Nanobody design against a bacterial flavin reductase family protein

A tryptophan in a loop, flanked by glycine and close to an arginine and a histidine from the strands, is the landmark of this site on a bacterial flavin reductase family protein. The site continues across a helix and loop bearing lysines. The binder is a nanobody, numbered sequentially along its chain rather than by an antibody scheme. Every structure and every effect on binding described here comes from a prediction model, and none is measured.

Target sequence: MQASRYLKQADSLMERIKTGAFLTAKAASAVNTMTIGWATIGYIWQKPVFMVAVRDSRHTFALLEKTDNFTVSIPAGDEYNKAIAYCGTKSGRDFDKFKQCNLQQKKAKCVESPIIDIPGVHYECKIIYKSAMDNAFLDPALEKLYPNKDYHTLYFGEIVACYEIT

Starting nanobody: QVKLEESGGGLVQAGGSLRLSCAASGSTSKINAMGWFRQAPGKEREFVADIFFIGGDTYYADSVKGRFTIYRDNYKNTVYLQMNSLKPEDTAVYYCNAYVLRLENKYWGQGTQVTVSS

Predicted complex (target, then binder):
Amino acid sequence: MQASRYLKQADSLMERIKTGAFLTAKAASAVNTMTIGWATIGYIWQKPVFMVAVRDSRHTFALLEKTDNFTVSIPAGDEYNKAIAYCGTKSGRDFDKFKQCNLQQKKAKCVESPIIDIPGVHYECKIIYKSAMDNAFLDPALEKLYPNKDYHTLYFGEIVACYEIT
Amino acid sequence: QVKLEESGGGLVQAGGSLRLSCAASGSTSKINAMGWFRQAPGKEREFVADIFFIGGDTYYADSVKGRFTIYRDNYKNTVYLQMNSLKPEDTAVYYCNAYVLRLENKYWGQGTQVTVSS
Repeated sequence: MQASRYLKQADSLMERIKTGAFLTAKAASAVNTMTIGWATIGYIWQKPVFMVAVRDSRHTFALLEKTDNFTVSIPAGDEYNKAIAYCGTKSGRDFDKFKQCNLQQKKAKCVESPIIDIPGVHYECKIIYKSAMDNAFLDPALEKLYPNKDYHTLYFGEIVACYEIT
Repeated sequence: QVKLEESGGGLVQAGGSLRLSCAASGSTSKINAMGWFRQAPGKEREFVADIFFIGGDTYYADSVKGRFTIYRDNYKNTVYLQMNSLKPEDTAVYYCNAYVLRLENKYWGQGTQVTVSS
């Protein structure tokens, strides 16, 4: 569990995340996971940070508003492509994604939100800042990504653990 | 952008059949799933069926299992909903949707009315 090694595979992981990763959050007894394809890893506020973007229309958005942490599970290979498509399409409001995709939760090392128990790289994050996107600051050329005006909220998670499961 | 065009709605007597079509156009190269939702007056939009392009898996709401079948044309970005044994409770506006992971978005059609008379 060495957050200081958060960049070790970042180049391959940021390419890998374009094909989907699992963002998981727990609030009280409710747990949900969703597929993300947009994120950044960086350094700001003197901390290693994993930033995730979540549209305010997603069920996980409601959970992230009620907790201070999340996890990101980036699969090592293509074995989970069906689960990635399912968790990107279906709402946890209406469907038990863990049961339908045969995804197991595993207790995280440093945060309350579980990880997805799969081979890959896992980030455990404490939310230290969030910002709802204001389209007044968005480059107009990017507005086509928001035809339904459901802009992302950006969650900046301090990376408190980063590790690989094989 | 993905644009969705539904067709095939109409008026049908209970016990009858209809086939809905949804054609996707525009930036369609990476559609992950397409499906159907419906909305009756005064009710929330509810899931009906969808099909995942990787693997071809299909899912159905319990209320339509065994009566409705979703399938796609493998050479077009078009999906069909075959609706058999229709009931008055199936009366709704049927909306096609498509999910595109790379755009992190769902796209919706304008809807097609299905009316089932008793």

In the starting complex, the binder's CDR3 runs along target W38 and R55, making backbone hydrogen bonds, while its Y99 rests on target G88 and T89. In CDR2, D50 and D57 form salt bridges with target K90 and K82, respectively, and F52 and Y59 lie against target Y86. Each variant is made from the baseline, the best design so far, and compared with it. All mutations are in the binder.

The first variant changes D to L at position 50 and D to G at position 57, and computed binding goes down sharply. The model finds no reliable arrangement for the complex. Neither leucine nor glycine can supply the negative charge that pairs with target K90 and K82, so the missing salt bridges are a likely cause.

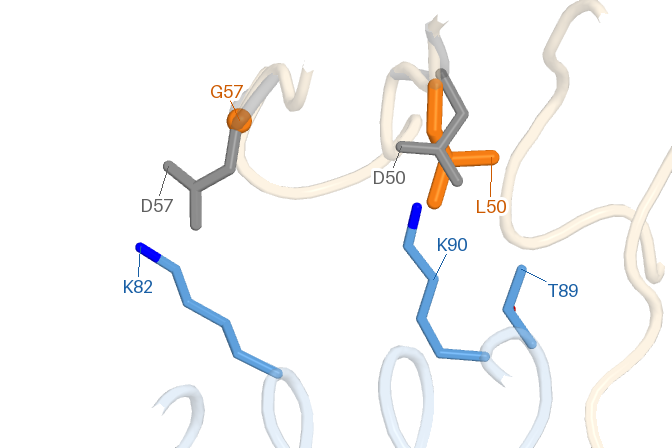
D to L at position 50 and D to G at position 57 are overlaid on the baseline pose near target K82, T89 and K90, with old side chains gray, new ones orange and target residues blue. Each close-up shows one of several predicted models, with close polar atoms joined by dashes; the discussion ignores those that don't recur across predictions.

Changing E to D at position 104 and K to Q at position 106, both in CDR3, is predicted to be neutral. The glutamate hydrogen-bonds to the backbone of target G37 and W38. The shorter aspartate gives that up but forms a salt bridge with R55, keeping the hydrogen bond to H152. Glutamine retains the lysine's bond to the target T89 backbone, though not its packing. Gains and losses may cancel, and the baseline stands.

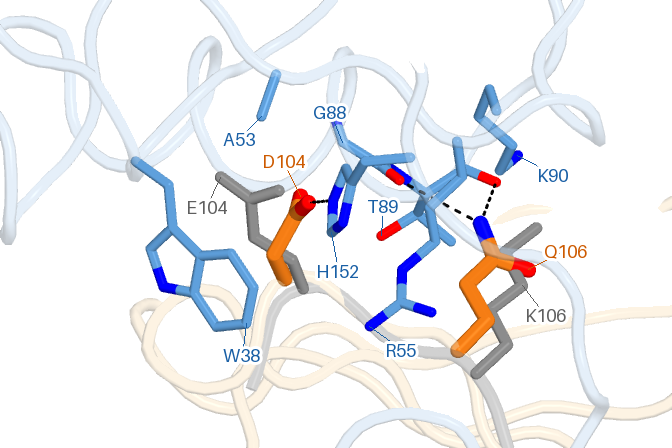
E to D at position 104 and K to Q at position 106 are shown with target W38, R55, T89 and H152.

With F to Y at position 52 and Y to R at position 99, predicted affinity decreases greatly, and the binder's placement becomes uncertain. The original rings cover target A85, Y86 and G88 through K90. An added hydroxyl may be hard to bury there, and arginine brings positive charge toward a region already carrying lysines.

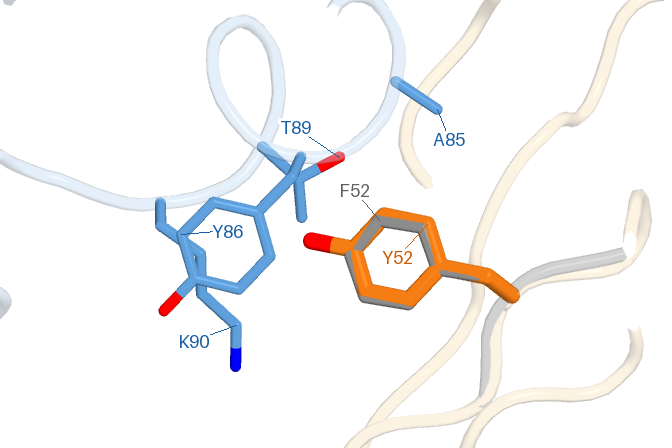
F to Y at position 52 is overlaid on the baseline pose beside target A85, Y86, T89 and K90.

Y to N at position 59 with L to S at position 103 is strongly disfavored by the calculation, which yields no dependable complex. Asparagine cannot reproduce the tyrosine's broad contact with target Y86. Position 103 binds target R55 through its backbone, which serine also has, so lost aromatic packing is the easier explanation, though it is not isolated.

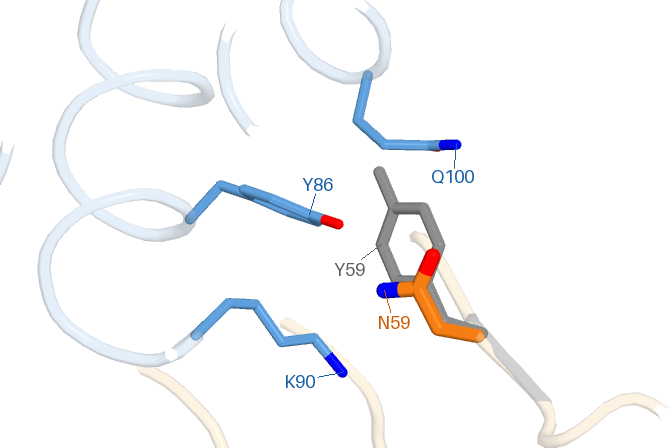
Y to N at position 59 is overlaid on the baseline pose near target Y86, K90 and Q100.

The combination of D to W at position 57, Y to H at position 99 and N to R at position 105 is predicted to impair binding severely. No trustworthy pose remains. The mutations remove an acid paired with target K82, shrink the ring on G88 and T89, and put a cation where asparagine lies against R55 and P147. Any of these could be costly.

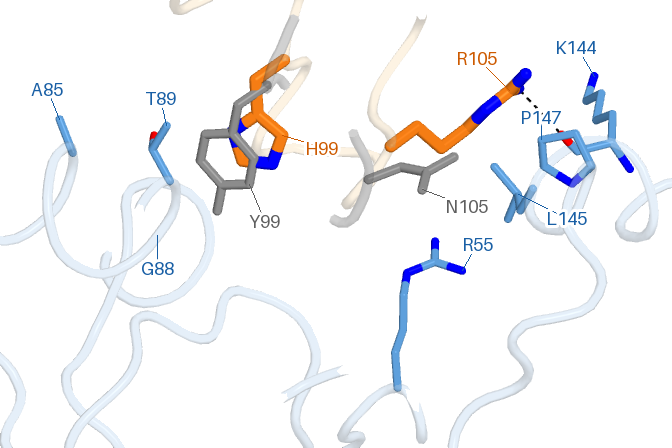
N to R at position 105 and Y to H at position 99 are shown with target R55, G88, T89 and P147.

For Y to K at position 99, L to I at position 101 and Y to T at position 107, computed binding falls steeply and the model cannot settle on a pose. The binder's Y107 only grazes target P147, so suspicion falls more on the lost ring at 99, or on isoleucine's branching where leucine fits against target T19 and G20.

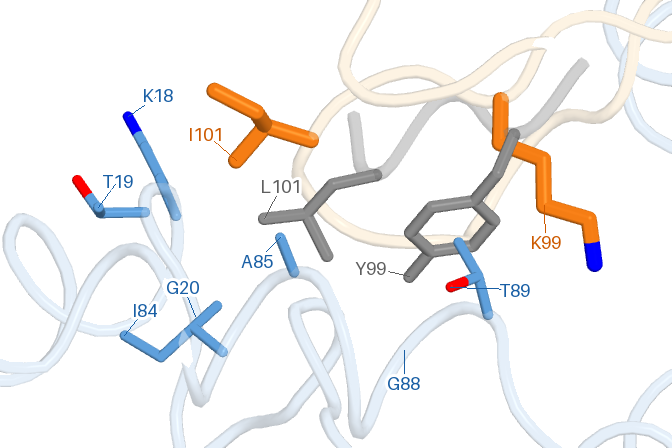
L to I at position 101 and Y to K at position 99 are shown with target T19, G20, G88 and T89.

L to F at position 101 together with N to D at position 105 is predicted to be highly deleterious. Phenylalanine may be too bulky for the leucine's place on target T19 and G20. An aspartate near target R55 looks reasonable on charge alone, and without a credible pose the contacts cannot show what goes amiss.

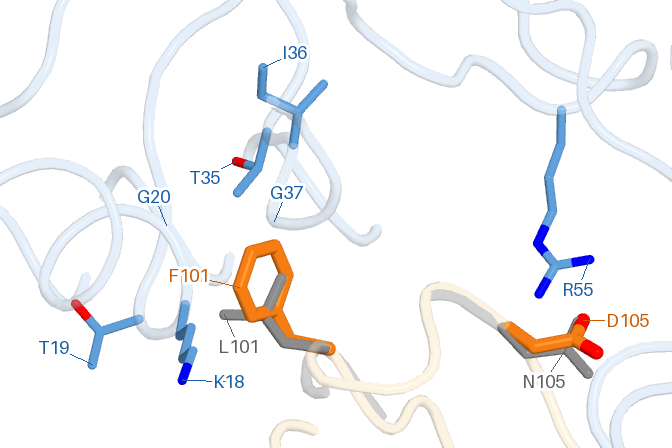
L to F at position 101 and N to D at position 105 are shown with target T19, G20 and R55.

The next variant has I to E at position 54, G to D at position 55 and L to D at position 103, and it is predicted to improve binding. The old CDR2 residues scarcely reach the target. Now E54 rests against target N81, and D55 forms a salt bridge with K82. The binder's D103 keeps the backbone bond to target R55 and adds contact with L145, while its E104 picks up target I36. Extra acid plausibly suits this basic site, although credit cannot be divided. All three mutations enter the baseline.

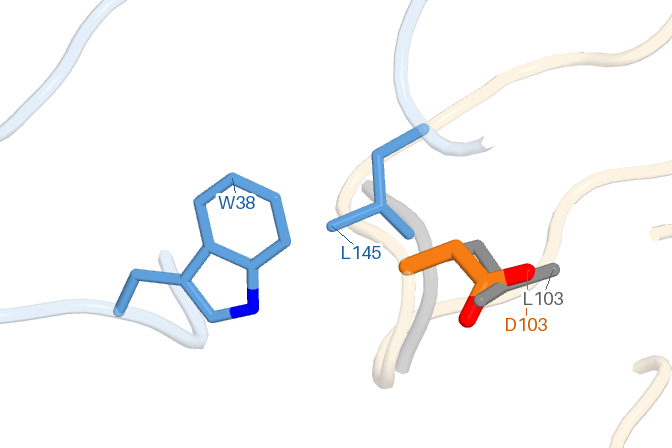
L to D at position 103 is shown with target W38 and L145.

Y to R at both position 59 and position 99 sends computed binding far down, leaving the docking unresolved. These tyrosines lie on target K82 and Y86, and on G88 and T89, respectively. Arginines probably pack less well and are repelled by the nearby lysines.

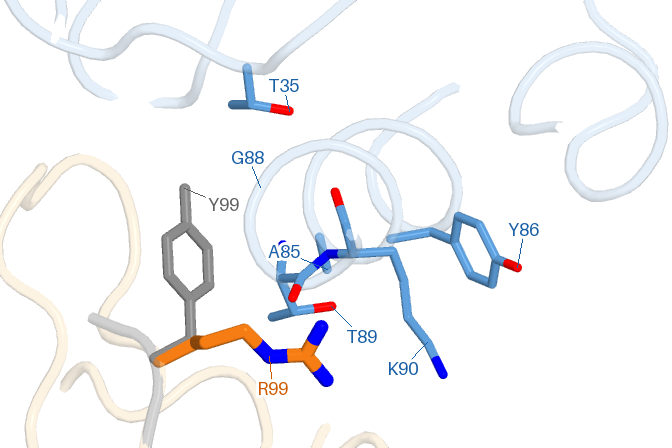
Y to R at position 99 is overlaid on the baseline pose near target A85, G88, T89 and K90.

After Y to L at position 99 and E to Y at position 104, predicted affinity drops heavily, with no well-defined complex. Leucine lacks a flat face to lay over target G88. A bulky tyrosine is unlikely to reproduce the glutamate's hydrogen bonds to target G37, W38 and H152.

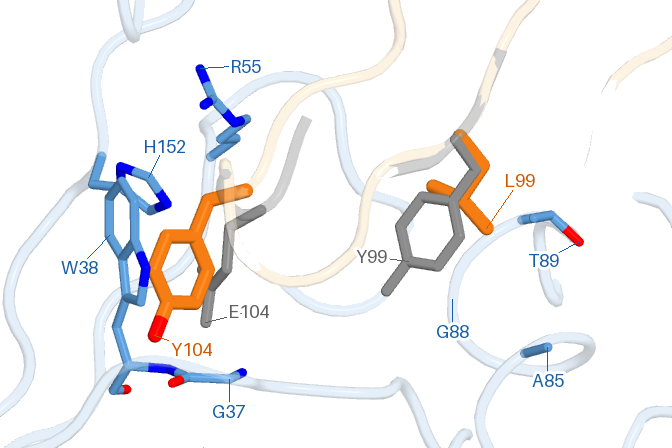
E to Y at position 104 and Y to L at position 99 are overlaid on the baseline pose with target G37, W38, G88, T89 and H152.

A to L at position 33, in CDR1, paired with E to D at position 104 is favored by the calculation. Alanine only brushes target T89, whereas leucine packs against A85 and Y86. Aspartate again trades bonds to the target backbone for a salt bridge with R55. The surroundings shift too: binder F52 and Y59 leave target Y86 for N81 and K90, respectively, and in the framework F47 loses target F95 while E44 pairs with target R93. Since the aspartate appeared earlier in a neutral variant, the leucine's hydrophobic packing is a plausible, unproven source of the gain. Both mutations are kept.

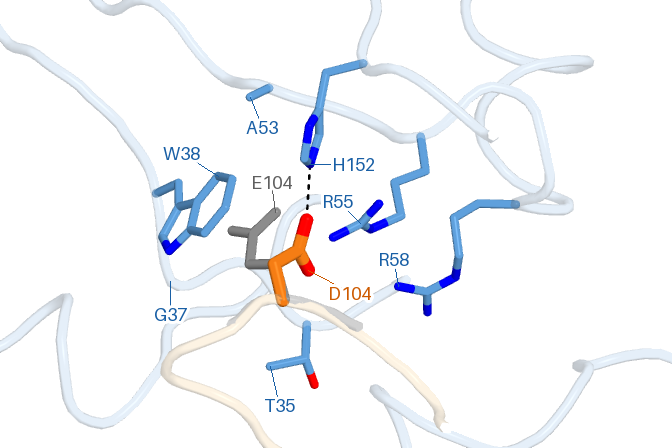
E to D at position 104 is shown with target G37, W38, R55 and H152.

L to S at position 33, Y to F at position 99 and D to A at position 104 are together predicted to be very deleterious, and no convincing pose emerges. Serine offers little surface to target A85 and Y86, and alanine cannot pair with R55 or H152. Those losses could suffice, so the value of the hydroxyl on binder Y99 remains unknown.

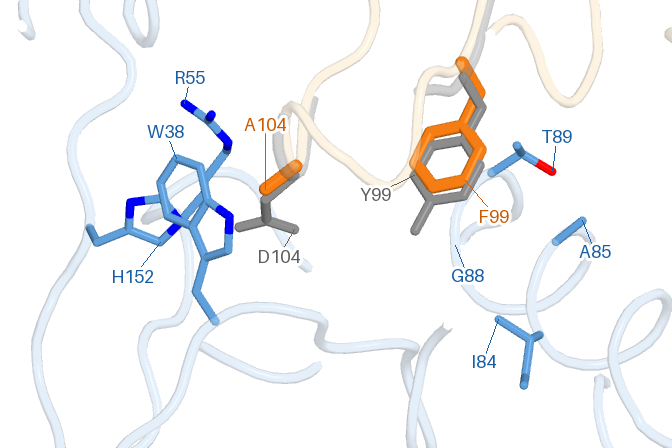
Y to F at position 99 and D to A at position 104 are shown with target W38, R55, G88, T89 and H152.

With F to A at position 53 and K to Q at position 106, predicted affinity increases. Neither residue at 53 makes a lasting target contact, so the contacts do not explain any effect there. Glutamine loses the lysine's bond to the target T89 backbone but still packs on T89, and its own backbone now bonds to target N148. Binder L33 also reaches T89. Removing positive charge may help, but the same mutation was part of the neutral pair, so its effect may depend on context. This variant becomes the baseline.

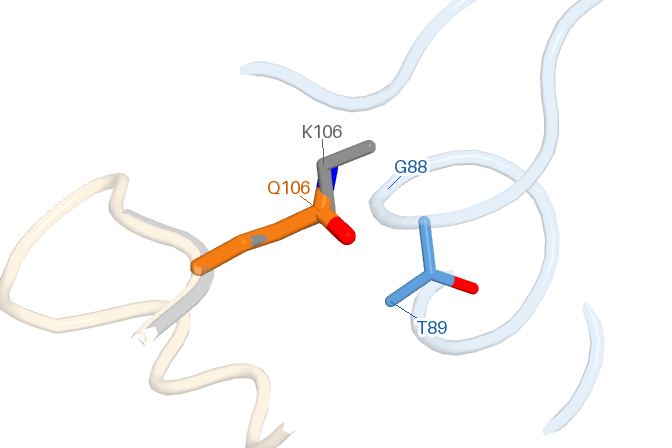
K to Q at position 106 is shown with target G88 and T89.

D to E at position 50 with E to T at position 54 is predicted to impair binding greatly. The salt bridge to target K90 survives, but threonine loses the hydrogen bond that E54 by now makes to target N81. Binder L33, F52 and Y59 also lose contact with target Y86, N81 and K90, respectively. The longer acid may displace its neighbors, or the missing hydrogen bond may loosen the loop.

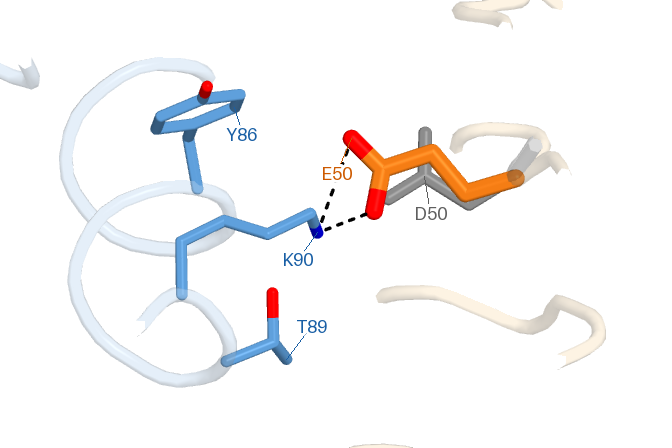
D to E at position 50 is shown with target Y86, T89 and K90.

Computed binding goes down for E to H at position 54, Y to W at position 59 and Q to L at position 106. Histidine does not hold target N81. Tyrosine at 59 packs on target K90 and F95 and hydrogen-bonds to Q100, whereas tryptophan only packs on Y86 and Q100. Leucine stays on target T89, but the backbone bond to N148 disappears. Binder L33 and F52 again lose target Y86 and N81. The loss of hydrogen bonds may account for the decline.

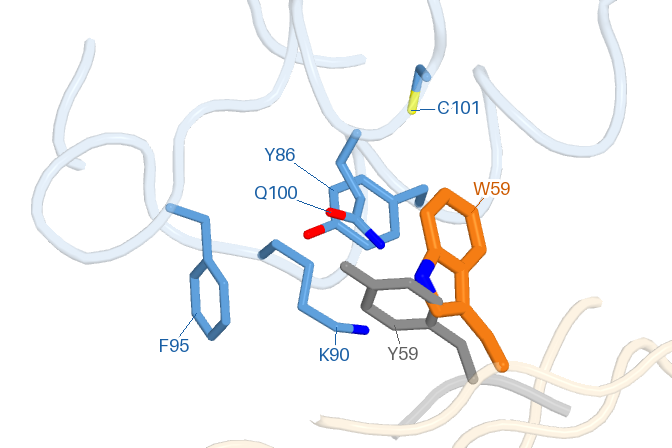
Y to W at position 59 is shown with target Y86, K90, F95 and Q100.

D to G at position 57 with Y to T at position 59 is disfavored by the calculation. Glycine gives up the salt bridge to target K82. Threonine packs on and hydrogen-bonds to target Y86, which apparently does not make up for that and for leaving K90, F95 and Q100. Binder Q1 also loses target K144.

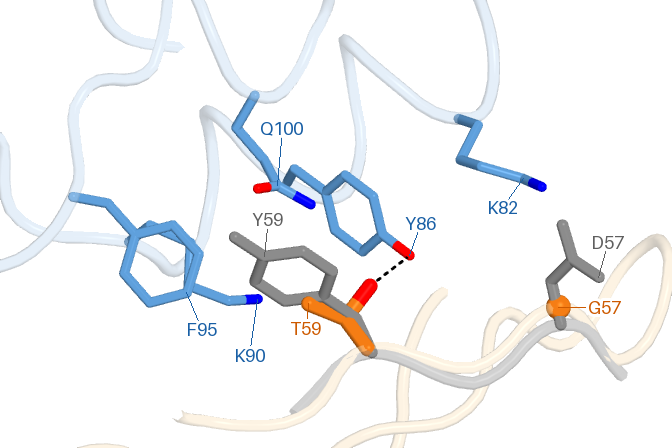
Y to T at position 59 and D to G at position 57 are shown with target K82, Y86, K90, F95 and Q100.

The best design overall carries L33, A53, E54, D55, D103, D104 and Q106. Its predicted binding is far better than that of the starting nanobody, and its interface is modelled with confidence.

Final nanobody: QVKLEESGGGLVQAGGSLRLSCAASGSTSKINLMGWFRQAPGKEREFVADIFAEDGDTYYADSVKGRFTIYRDNYKNTVYLQMNSLKPEDTAVYYCNAYVLRDDNQYWGQGTQVTVSS

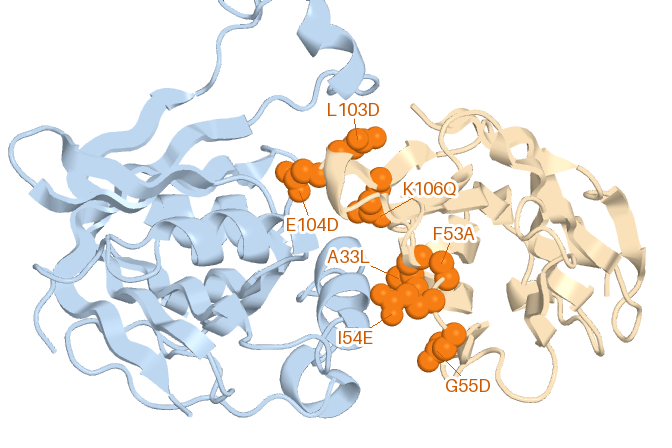
The final complex has the target in pale blue, the binder in pale orange and side chains that differ from the start as orange spheres.

The predictions favor a binder that meets this target's basic residues with acids: D50 for target K90, D55 and D57 for target K82, and D104 for target R55 and H152, where glutamate also serves. Binder E54 supplies a hydrogen bond to target N81. They also favor hydrophobic cover over target A85 through T89 from binder L33, F52 and Y99, a leucine at 101 against target T19 and G20, and a tyrosine at 59 reaching target K90, F95 and Q100. The CDR3 backbone at 102 to 104 should stay bonded to target W38 and R55, with Q106 reaching target N148.

The calculations discourage adding positive charge, removing the paired acids, lengthening D50 or replacing either of those tyrosines. Because the mutations always come in groups, these preferences are firmer as a pattern than at any single position.